# Fitting a nanobody to a mixed helix and loop surface

A surface that mixes greasy side chains with glycine-rich loops poses two chemical problems at once: covering the hydrophobic groups and satisfying the exposed backbone. Here that surface belonged to an Activator of HSP90 ATPase from Micromonosporaceae. Nobody measured binding, so all structures and outcomes below are computed predictions.

Target sequence: MTDEEMTFRELDIVRVFEAPRELLWRAWTDPNQICKWWGPAGMHTPRSSVEIDLRPGGTFRVTMVADADGTEYPSDMRFTRLEEPSLLEFEWDGQRGLGAGKSTITFVDLGDGRTEMTNHYAGYLTDMIQSFMVVGSNQQFDKLGKFLTPGSGRPDR

Starting nanobody: QVQLVESGGGSVQPGGSLRLSCVVSGYSISLGIYGWFRQVPGKGLEWVSGIFVVIDSTYYADSVKGRFTISQDNAKNTVYLQMNSLKPEDTAMYYCAAPDLYTGSRRGRYYWGKGTQVTVSS

Predicted complex (target, then binder):
């Protein structure tokens, strides 16, 4: 039996939010906001674990913590491209069972108070890890949608 | 050292059921993700199901959705695959696997069991 090899893959996760691009940009880039929604269902992200140095080459660190038992899943990433409020890009070396990769997040104004967000992933995956990533990403974007809803505990713009 | 040991394979008729077990040692299953894979002789490896143990989140290939259920028993450090409504095309060697979560690497690495045979035939 040969080990399953990660292969290079590209995929998009596309979501529409009832919020302008500027609110989405802040939700991603303000450490006090990203900690409120980052991570799949069953995990939370402590504010103290978030380090954001918002510039090309800058640090993007978060640690997800499992609600059930406190297990920590640190992520160490770096920003590569930033075009406020329309494009946020970051990358990582292989970590936590995930191969090296890059996410490019774009925000497109739909002209009616809504934003189309695309998370474009390019990196090394197996079928199993891809399934975990797609499901987990959609769970965290569900949390992002709830965070952006008025009365959800979101700070003022 | 992480080791994965599968058991529970065997022969059944179409429509039958089997439960596979994967006992994990050297590592608490709550710290990881685990998958079941299968291989038919002369064919490539196929992912079947996965579980992210600490959040009890389960995942399935389309070919087994509705028929197979992955689960865990943290107290026994064991991951299970309940296989119902088995078909001849489910005949394969079944492997339990987990990605190495200790080190970063460009391509990642998996720990694998030795496999357990499942045969579905009339």
């Amino acid at each position: 039996m040969t080990d399953e090899e990660m292969t290079f893959r590209e995929l998009d996760i596309v979501r529409v939010f009832e919020a302008p691009r500027e609110l989405l940009w802040r939700a991603w880039t303000d450490p006090n906001q990203i900690c409120k929604w980052w991570g799949p269902a069953g995990m939370h992200t402590p504010r103290s674990s978030v380090e954001i140095d918002l510039r090309p080459g800058g640090t993007f660190r978060v640690t997800m913590v499992a609600d059930a038992d406190g297990t920590e899943y640190p992520s160490d990433m770096r920003f590569t491209r930033l075009e406020e409020p329309s494009l946020l890009e970051f990358e990582w070396d292989g970590q936590r069972g995930l191969g090296a990769g890059k996410s490019t997040i774009t925000f497109v104004d739909l002209g009616d108070g809504r934003t189309e967000m695309t998370n474009h992933y390019a990196g090394y995956l197996t079928d199993m890890i891809q399934s975990f990533m797609v499901v987990g990403s959609n769970q965290q974007f569900d949390k992002l949608g709830k965070f952006l809803t008025p009365g959800s505990g979101r700070p003022d713009r | 050292q992480v080791q994965l040991v599968e058991s529970g394979g065997g022969s059944v008729q179409p429509g039958g059921s089997l439960r596979l077990s994967c006992v994990v040692s050297g590592y608490s299953i709550s710290l990881g993700i685990y998958g079941w894979f299968r291989q038919v002789p002369g064919k490539g490896l196929e992912w079947v199901s996965g579980i992210f143990v600490v959040i009890d989140s389960t995942y399935y290939a389309d070919s087994v959705k509705g028929r197979f259920t992955i689960s865990q028993d943290n107290a026994k450090n064991t991951v299970y695959l309940q296989m119902n409504s088995l078909k001849p095309e489910d005949t394969a060697m079944y492997y339990c696997a987990a990605p190495d979560l200790y080190t970063g690497s460009r391509r990642g690495r998996y720990y694998w069991g030795k496999g357990t045979q499942v045969t579905v035939s009339s």

Numbering is sequential along each chain, not an antibody scheme. Substitutions are always in the binder, and "the parent" means the best design up to that step.

## Step 1: Y59F+D100Q+G104S

Y59 in CDR2 rested on target helix residues S131, F132 and V135, while D100 and G104 in CDR3 grazed target G97 and G94. The variant's predicted engagement with the target faded sharply. No reliable pose emerged, so the cost could not be traced to any one substitution.

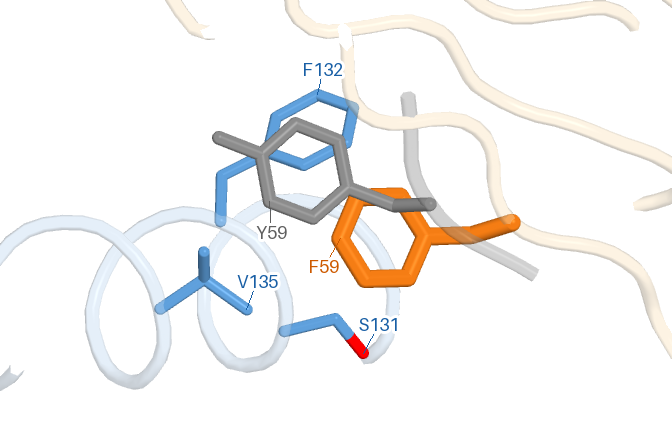
Y59F beside target S131, F132 and V135, with the old side chain gray, the new one orange and target residues blue. The close-ups each come from a single predicted structure, whose polar contacts are dashed; only those that persist from model to model count as bonds in the text.

## Step 2: Y34A+Y110S

Y34 in CDR1 brushed target M128 and F132. Y110 in CDR3 hydrogen-bonded to target T126 and packed against it, M128 and I129. The pair was predicted to impair binding severely, and the model could not place the binder confidently. Removing two rings may have cost both interface packing and loop support.

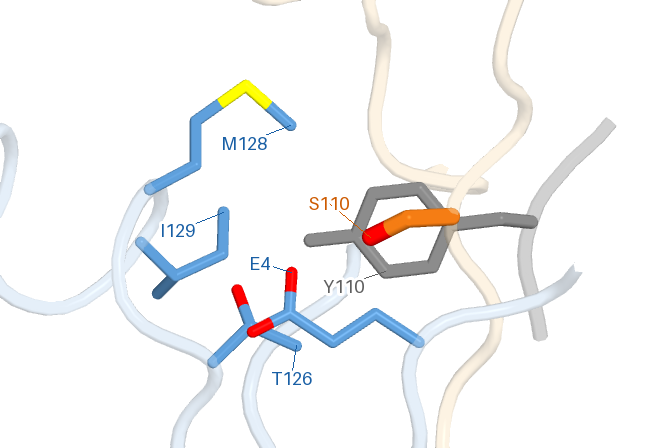
Y110S with target E4, T126, M128 and I129.

## Step 3: V54Y+P99S

V54 in CDR2 sat against target A66 and Y73, and P99 in CDR3 against target G97. Compared with the parent, predicted binding was judged far worse. Without a trustworthy pose, crowding by the tyrosine and loosening of CDR3 were only guesses.

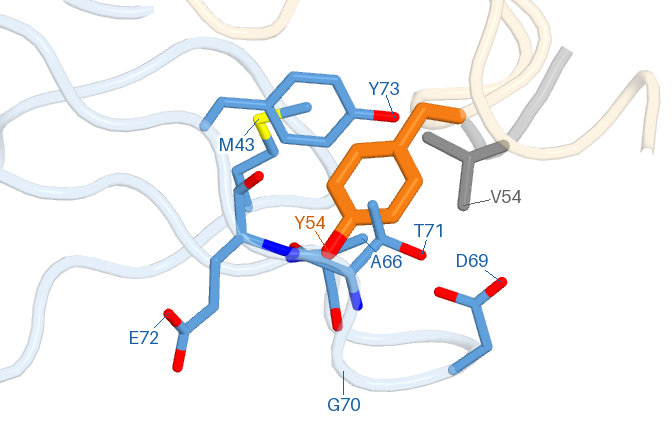
V54Y laid onto the earlier pose, near target M43, A66 and D69 through Y73.

## Step 4: S57G

S57 in CDR2 only skimmed target Q139. The predicted effect was much weaker binding, with no settled pose. So faint a contact hardly explains that, but glycine's flexibility may have unsettled the loop between I55 and Y59.

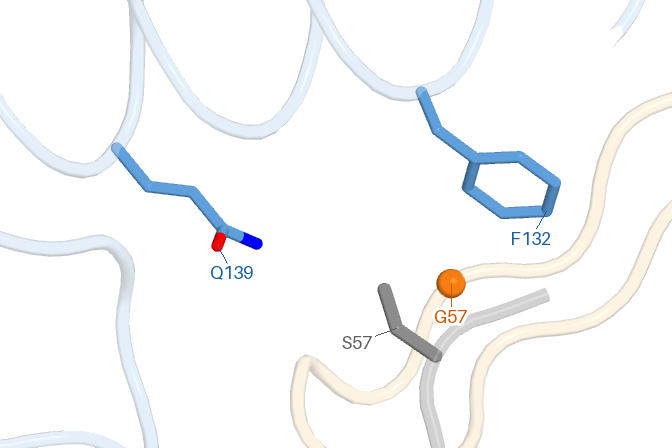
S57G with target F132 and Q139.

## Step 5: L31R+L101I+S105Y

L31 in CDR1 grazed target Y73. In CDR3, L101 packed against target R96 and S105 brushed target G94 and G99. With these substitutions, the binder was predicted to bind better, and it became the parent.

R31 made a backbone hydrogen bond to target Y73, I101 stayed on R96, and Y105 lay against target Q95. Together these apparently outweighed losing R106's backbone bond to target A100 and Y110's packing on target T126.

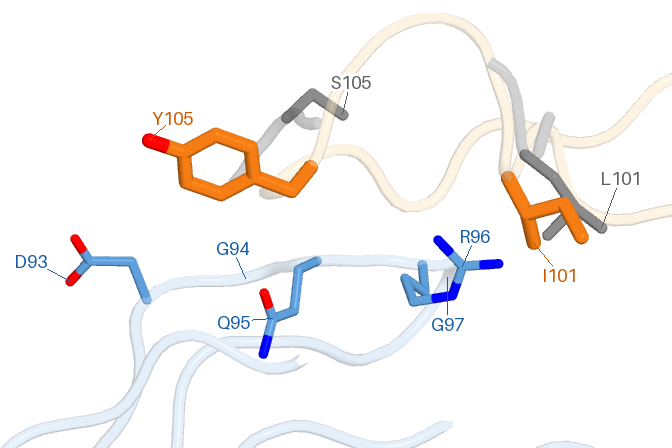
S105Y and L101I beside target D93 through G97, with the old binder laid onto the new pose.

## Step 6: Y105P

The new Y105 leaned on target Q95. The predicted consequence of proline was preserved binding, so the parent stayed. The pose shifted, P105 formed a backbone-to-backbone hydrogen bond with target A100, and framework W112 bonded to the backbone of target T2. Such gains may have offset losing the ring.

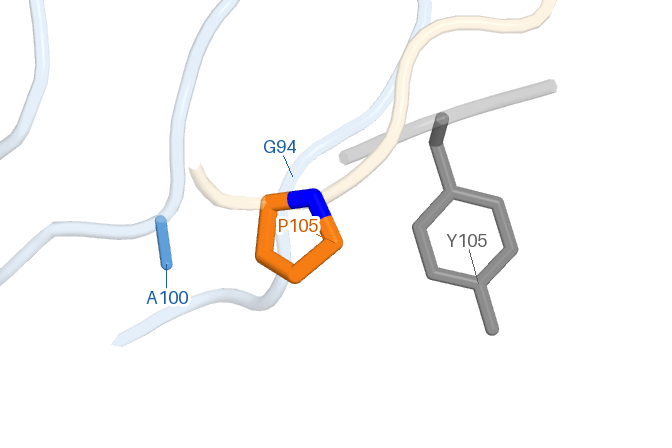
Y105P near target G94 and A100, with the old binder laid onto the new pose.

## Step 7: R31Y+Y34P+R106K

R31 held its backbone bond to target Y73, Y34 grazed target M128, and R106 in CDR3 brushed target G94 and Q95. Modelled engagement fell steeply.

Y31 barely reached Y73, though binder S30 took over the bond. P34 had no steady contact, and K106 still skimmed G94. These small changes explained little, so I suspect that proline distorted the strand leaving CDR1.

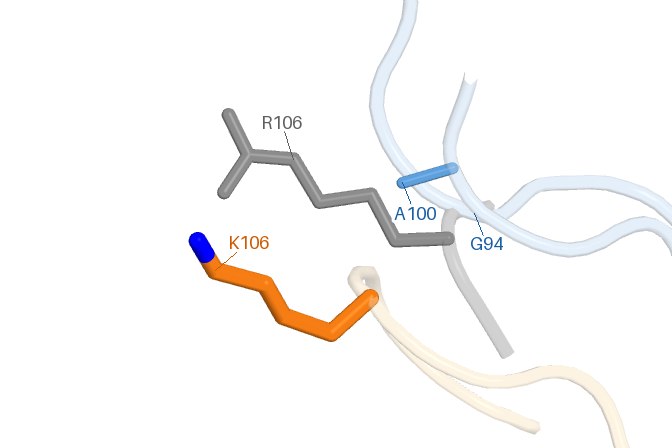
R106K near target G94 and A100, with the old binder laid onto the new pose.

## Step 8: Y105M

The parent's Y105 still packed against target Q95. Methionine made no difference to predicted binding, and was not kept. It only brushed target Q95 and R96, suggesting, like proline before it, that an aromatic ring was dispensable here.

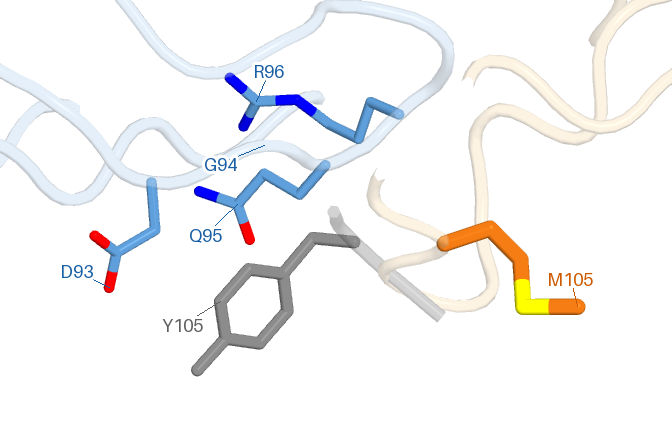
Y105M beside target D93, G94, Q95 and R96.

## Step 9: G108P

G108 in CDR3 lightly touched target D3 and M6. Against the parent, predicted binding was judged better, and proline was carried forward.

P108 nestled against target M6, G97, L98 and G99. R106 regained its backbone bond to target A100, although Y105 stopped packing on Q95. Proline plausibly supplied a compact nonpolar surface for the target's glycine-rich loop while stiffening CDR3.

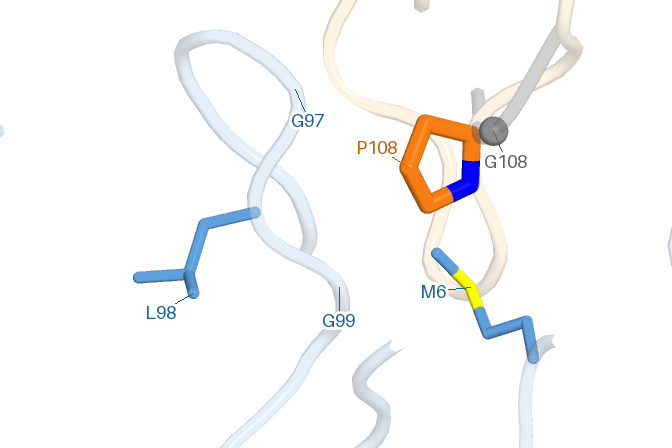
G108P with target M6, G97, L98 and G99.

## Step 10: I55V+G104Y+R109D

I55 in CDR2 packed against target G42 and M43. In CDR3, G104 skimmed target D93 through Q95, and R109 had no steady partner. The computed effect was much weaker binding.

V55 kept both contacts and Y104 gained none, while D109 sat close to target D3 and R106 lost its hold on target A100. Repulsion between the aspartates was a plausible contributor, though untested alone.

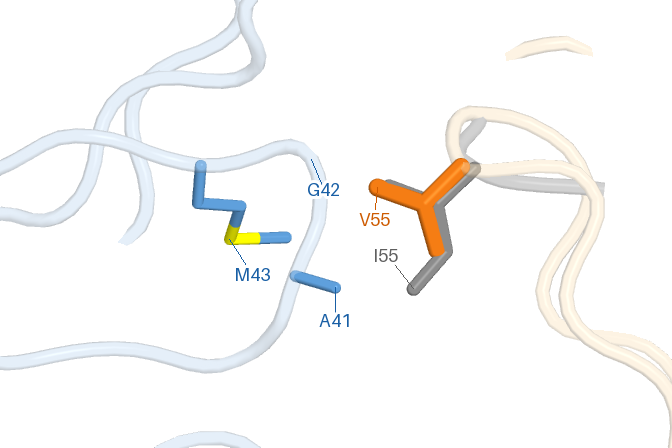
I55V with target A41, G42 and M43.

## Step 11: Y59F+Y110I

Y59 lay on target F132 and V135. Y110 hydrogen-bonded to target T126 and packed against it and M128. With this pair, the binder was expected to bind far worse.

F59 still covered the helix, whereas I110 lost the tyrosine's contacts and merely grazed target E4. That pointed toward position 110, but Y59F had also featured in step 1's predicted loss, so the missing hydroxyl at 59 could matter too.

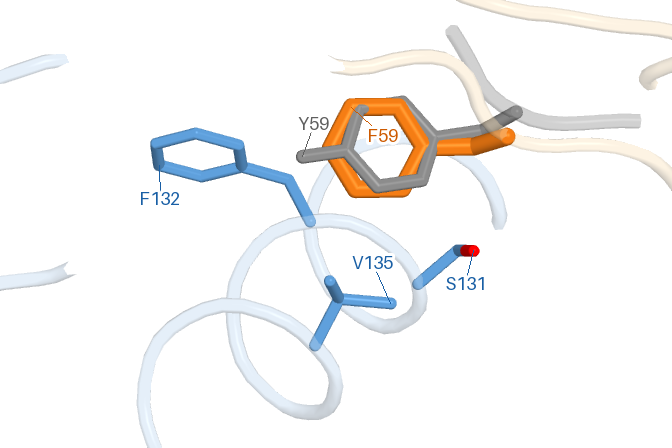
Y59F with target S131, F132 and V135.

## Step 12: I55V+Y105D

I55 rested on target G42 and M43, while Y105 now only brushed target G94 and L98. The predicted consequence was weakened binding.

V55 again kept its partners, D105 found none, and R106's bond to target A100 disappeared. Since uncharged replacements at 105 had been tolerated, aspartate may have been unwelcome near target D93, though valine's smaller size could also have counted.

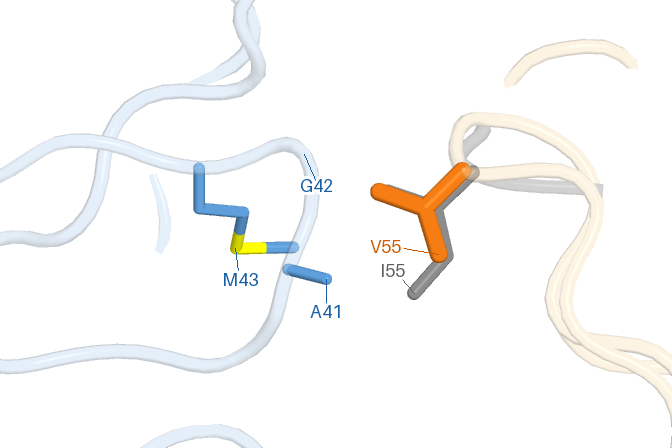
I55V beside target A41, G42 and M43.

## Step 13: I51M+F52Y

In CDR2, I51 grazed target F132, and F52 packed among target M43, Y73 and F132. Predicted engagement dropped heavily, leaving no dependable pose. A hydroxyl may have fitted poorly in that hydrophobic cluster, but the methionine could not be ruled out.

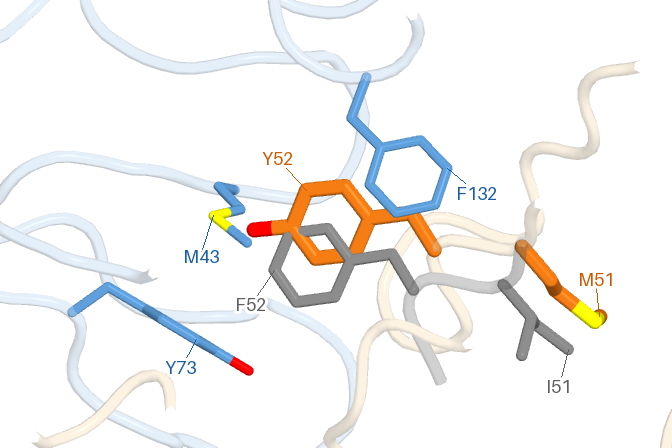
F52Y and I51M with target M43, Y73 and F132.

## Step 14: I51V

I51 had just its glancing contact with target F132. Valine left modelled binding unchanged, and the parent stayed. V51 made the same faint contact, consistent with a marginal role at the interface.

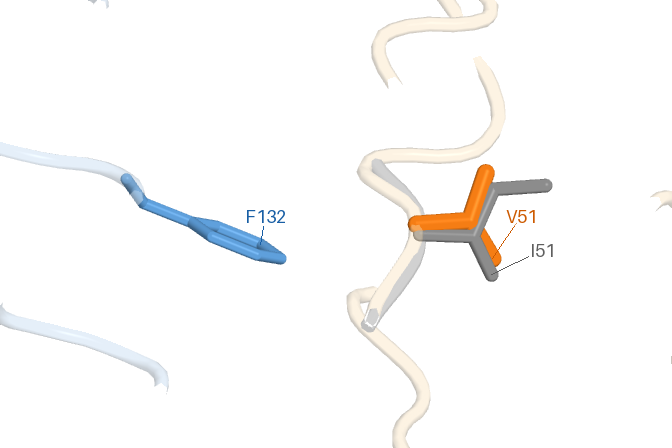
I51V with target F132.

## Step 15: I51S+Y102L

I51 still grazed target F132, and Y102 in CDR3 had no stable target contact. Predicted binding was judged better than the parent's, and both substitutions were kept.

S51 remained peripheral, but L102 packed onto target Y73 as binder F52 and V54 let go of it. Framework W47 also reached target F132. Leucine may have fitted against Y73 where tyrosine could not, although its effect was not separated from the serine's.

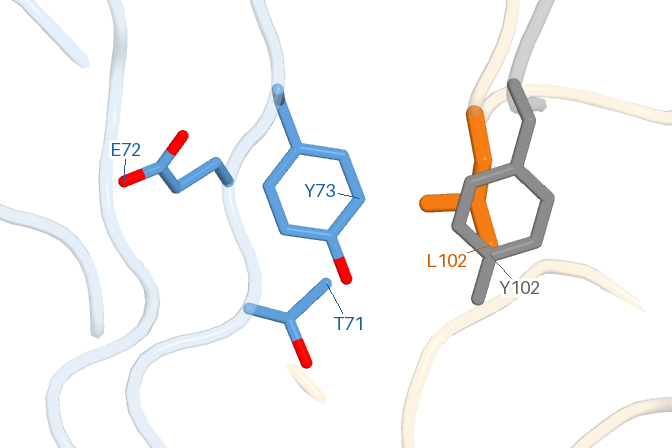
Y102L near target T71, E72 and Y73, with the old binder laid onto the new pose.

## Step 16: I33L+P99L

I33 in CDR1 packed against target M128 and F132, and P99 now lay on target M128 and I129. The predicted effect was stronger binding, making this the parent.

Each leucine packed only on M128. Meanwhile F52 regained target Y73, V54 regained target A66 and I55 picked up target G42, though other contacts lapsed. The pair may have let CDR2 seat better, but the contacts gave no clear explanation.

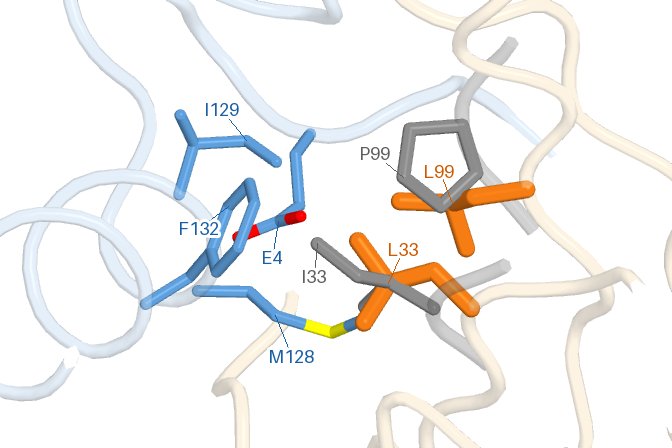
I33L and P99L with target E4, M128, I129 and F132.

## Step 17: S28D+R106K

S28 in CDR1 had no steady target contact, while R106 now hydrogen-bonded to the backbone of target D93. The variant was expected to bind about as well as the parent, and was not adopted. D28 stayed clear of the target, and K106 lost the bond, only brushing target M6, D93 and L98.

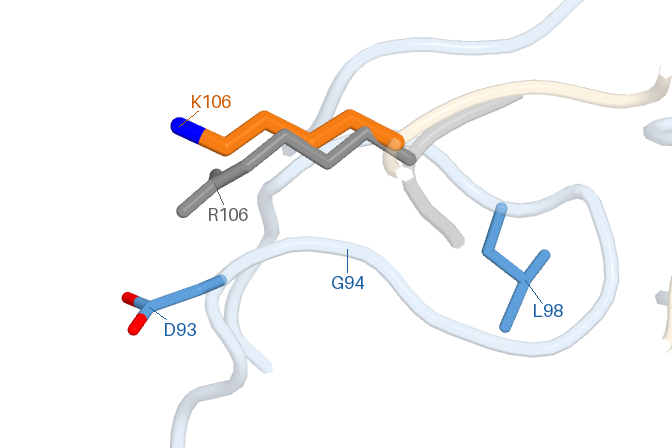
R106K with target D93, G94 and L98.

## Step 18: R106K

R106, with its bond to the backbone of target D93, was now changed alone. The predicted consequence was preserved binding, and the parent stayed. Lysine made only light contacts around the same loop, so the arginine's bond appeared expendable. This also made R106K a less likely cause of the loss in step 7.

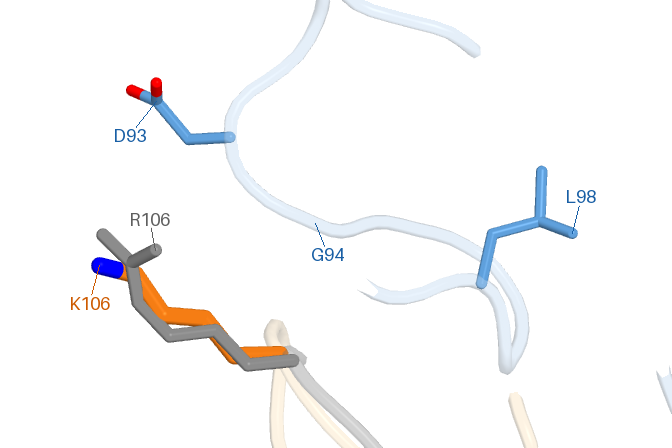
R106K beside target D93, G94 and L98.

## What this target wants from a binder

The best design came from step 16. It carried L31R+I33L+I51S+P99L+L101I+Y102L+S105Y+G108P, had a confidently modelled interface, and was predicted to bind far better than the start.

Final sequence: QVQLVESGGGSVQPGGSLRLSCVVSGYSISRGLYGWFRQVPGKGLEWVSGSFVVIDSTYYADSVKGRFTISQDNAKNTVYLQMNSLKPEDTAMYYCAALDILTGYRRPRYYWGKGTQVTVSS

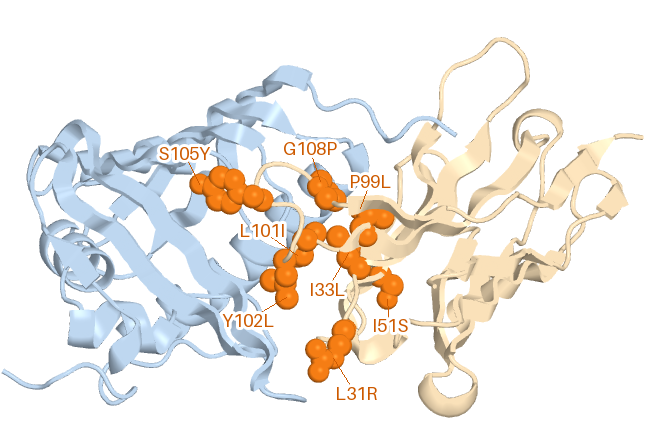
The final complex, with the target pale blue, the binder pale orange and side chains that differ from the start as orange spheres.

The predictions favored broad nonpolar coverage. Binder L33, F37, W47 and L99 surrounded target M128, while Y59 covered target S131, F132 and V135. F52 bridged target M43, Y73 and F132, flanked by aliphatic V54 and I55, and binder I101 and L102 added packing on Y73.

Against the target's glycine-rich loop, they favored proline at binder position 108, the only gain isolated to one substitution. Beside it, tyrosine looked worth keeping at 110, where it finally hydrogen-bonded to target E4, much as binder W112 did to target D3. There was more latitude at 51 (isoleucine, valine or serine), 105 (tyrosine, proline or methionine) and 106 (arginine or lysine).

The clearest thing to avoid was glycine at binder position 57. The predictions also argued against aspartate at 105 or 109 near the target's acidic residues, tyrosine at 52 or 54, and replacing Y34, I55, Y59 or Y110, although those warnings all came from combined substitutions.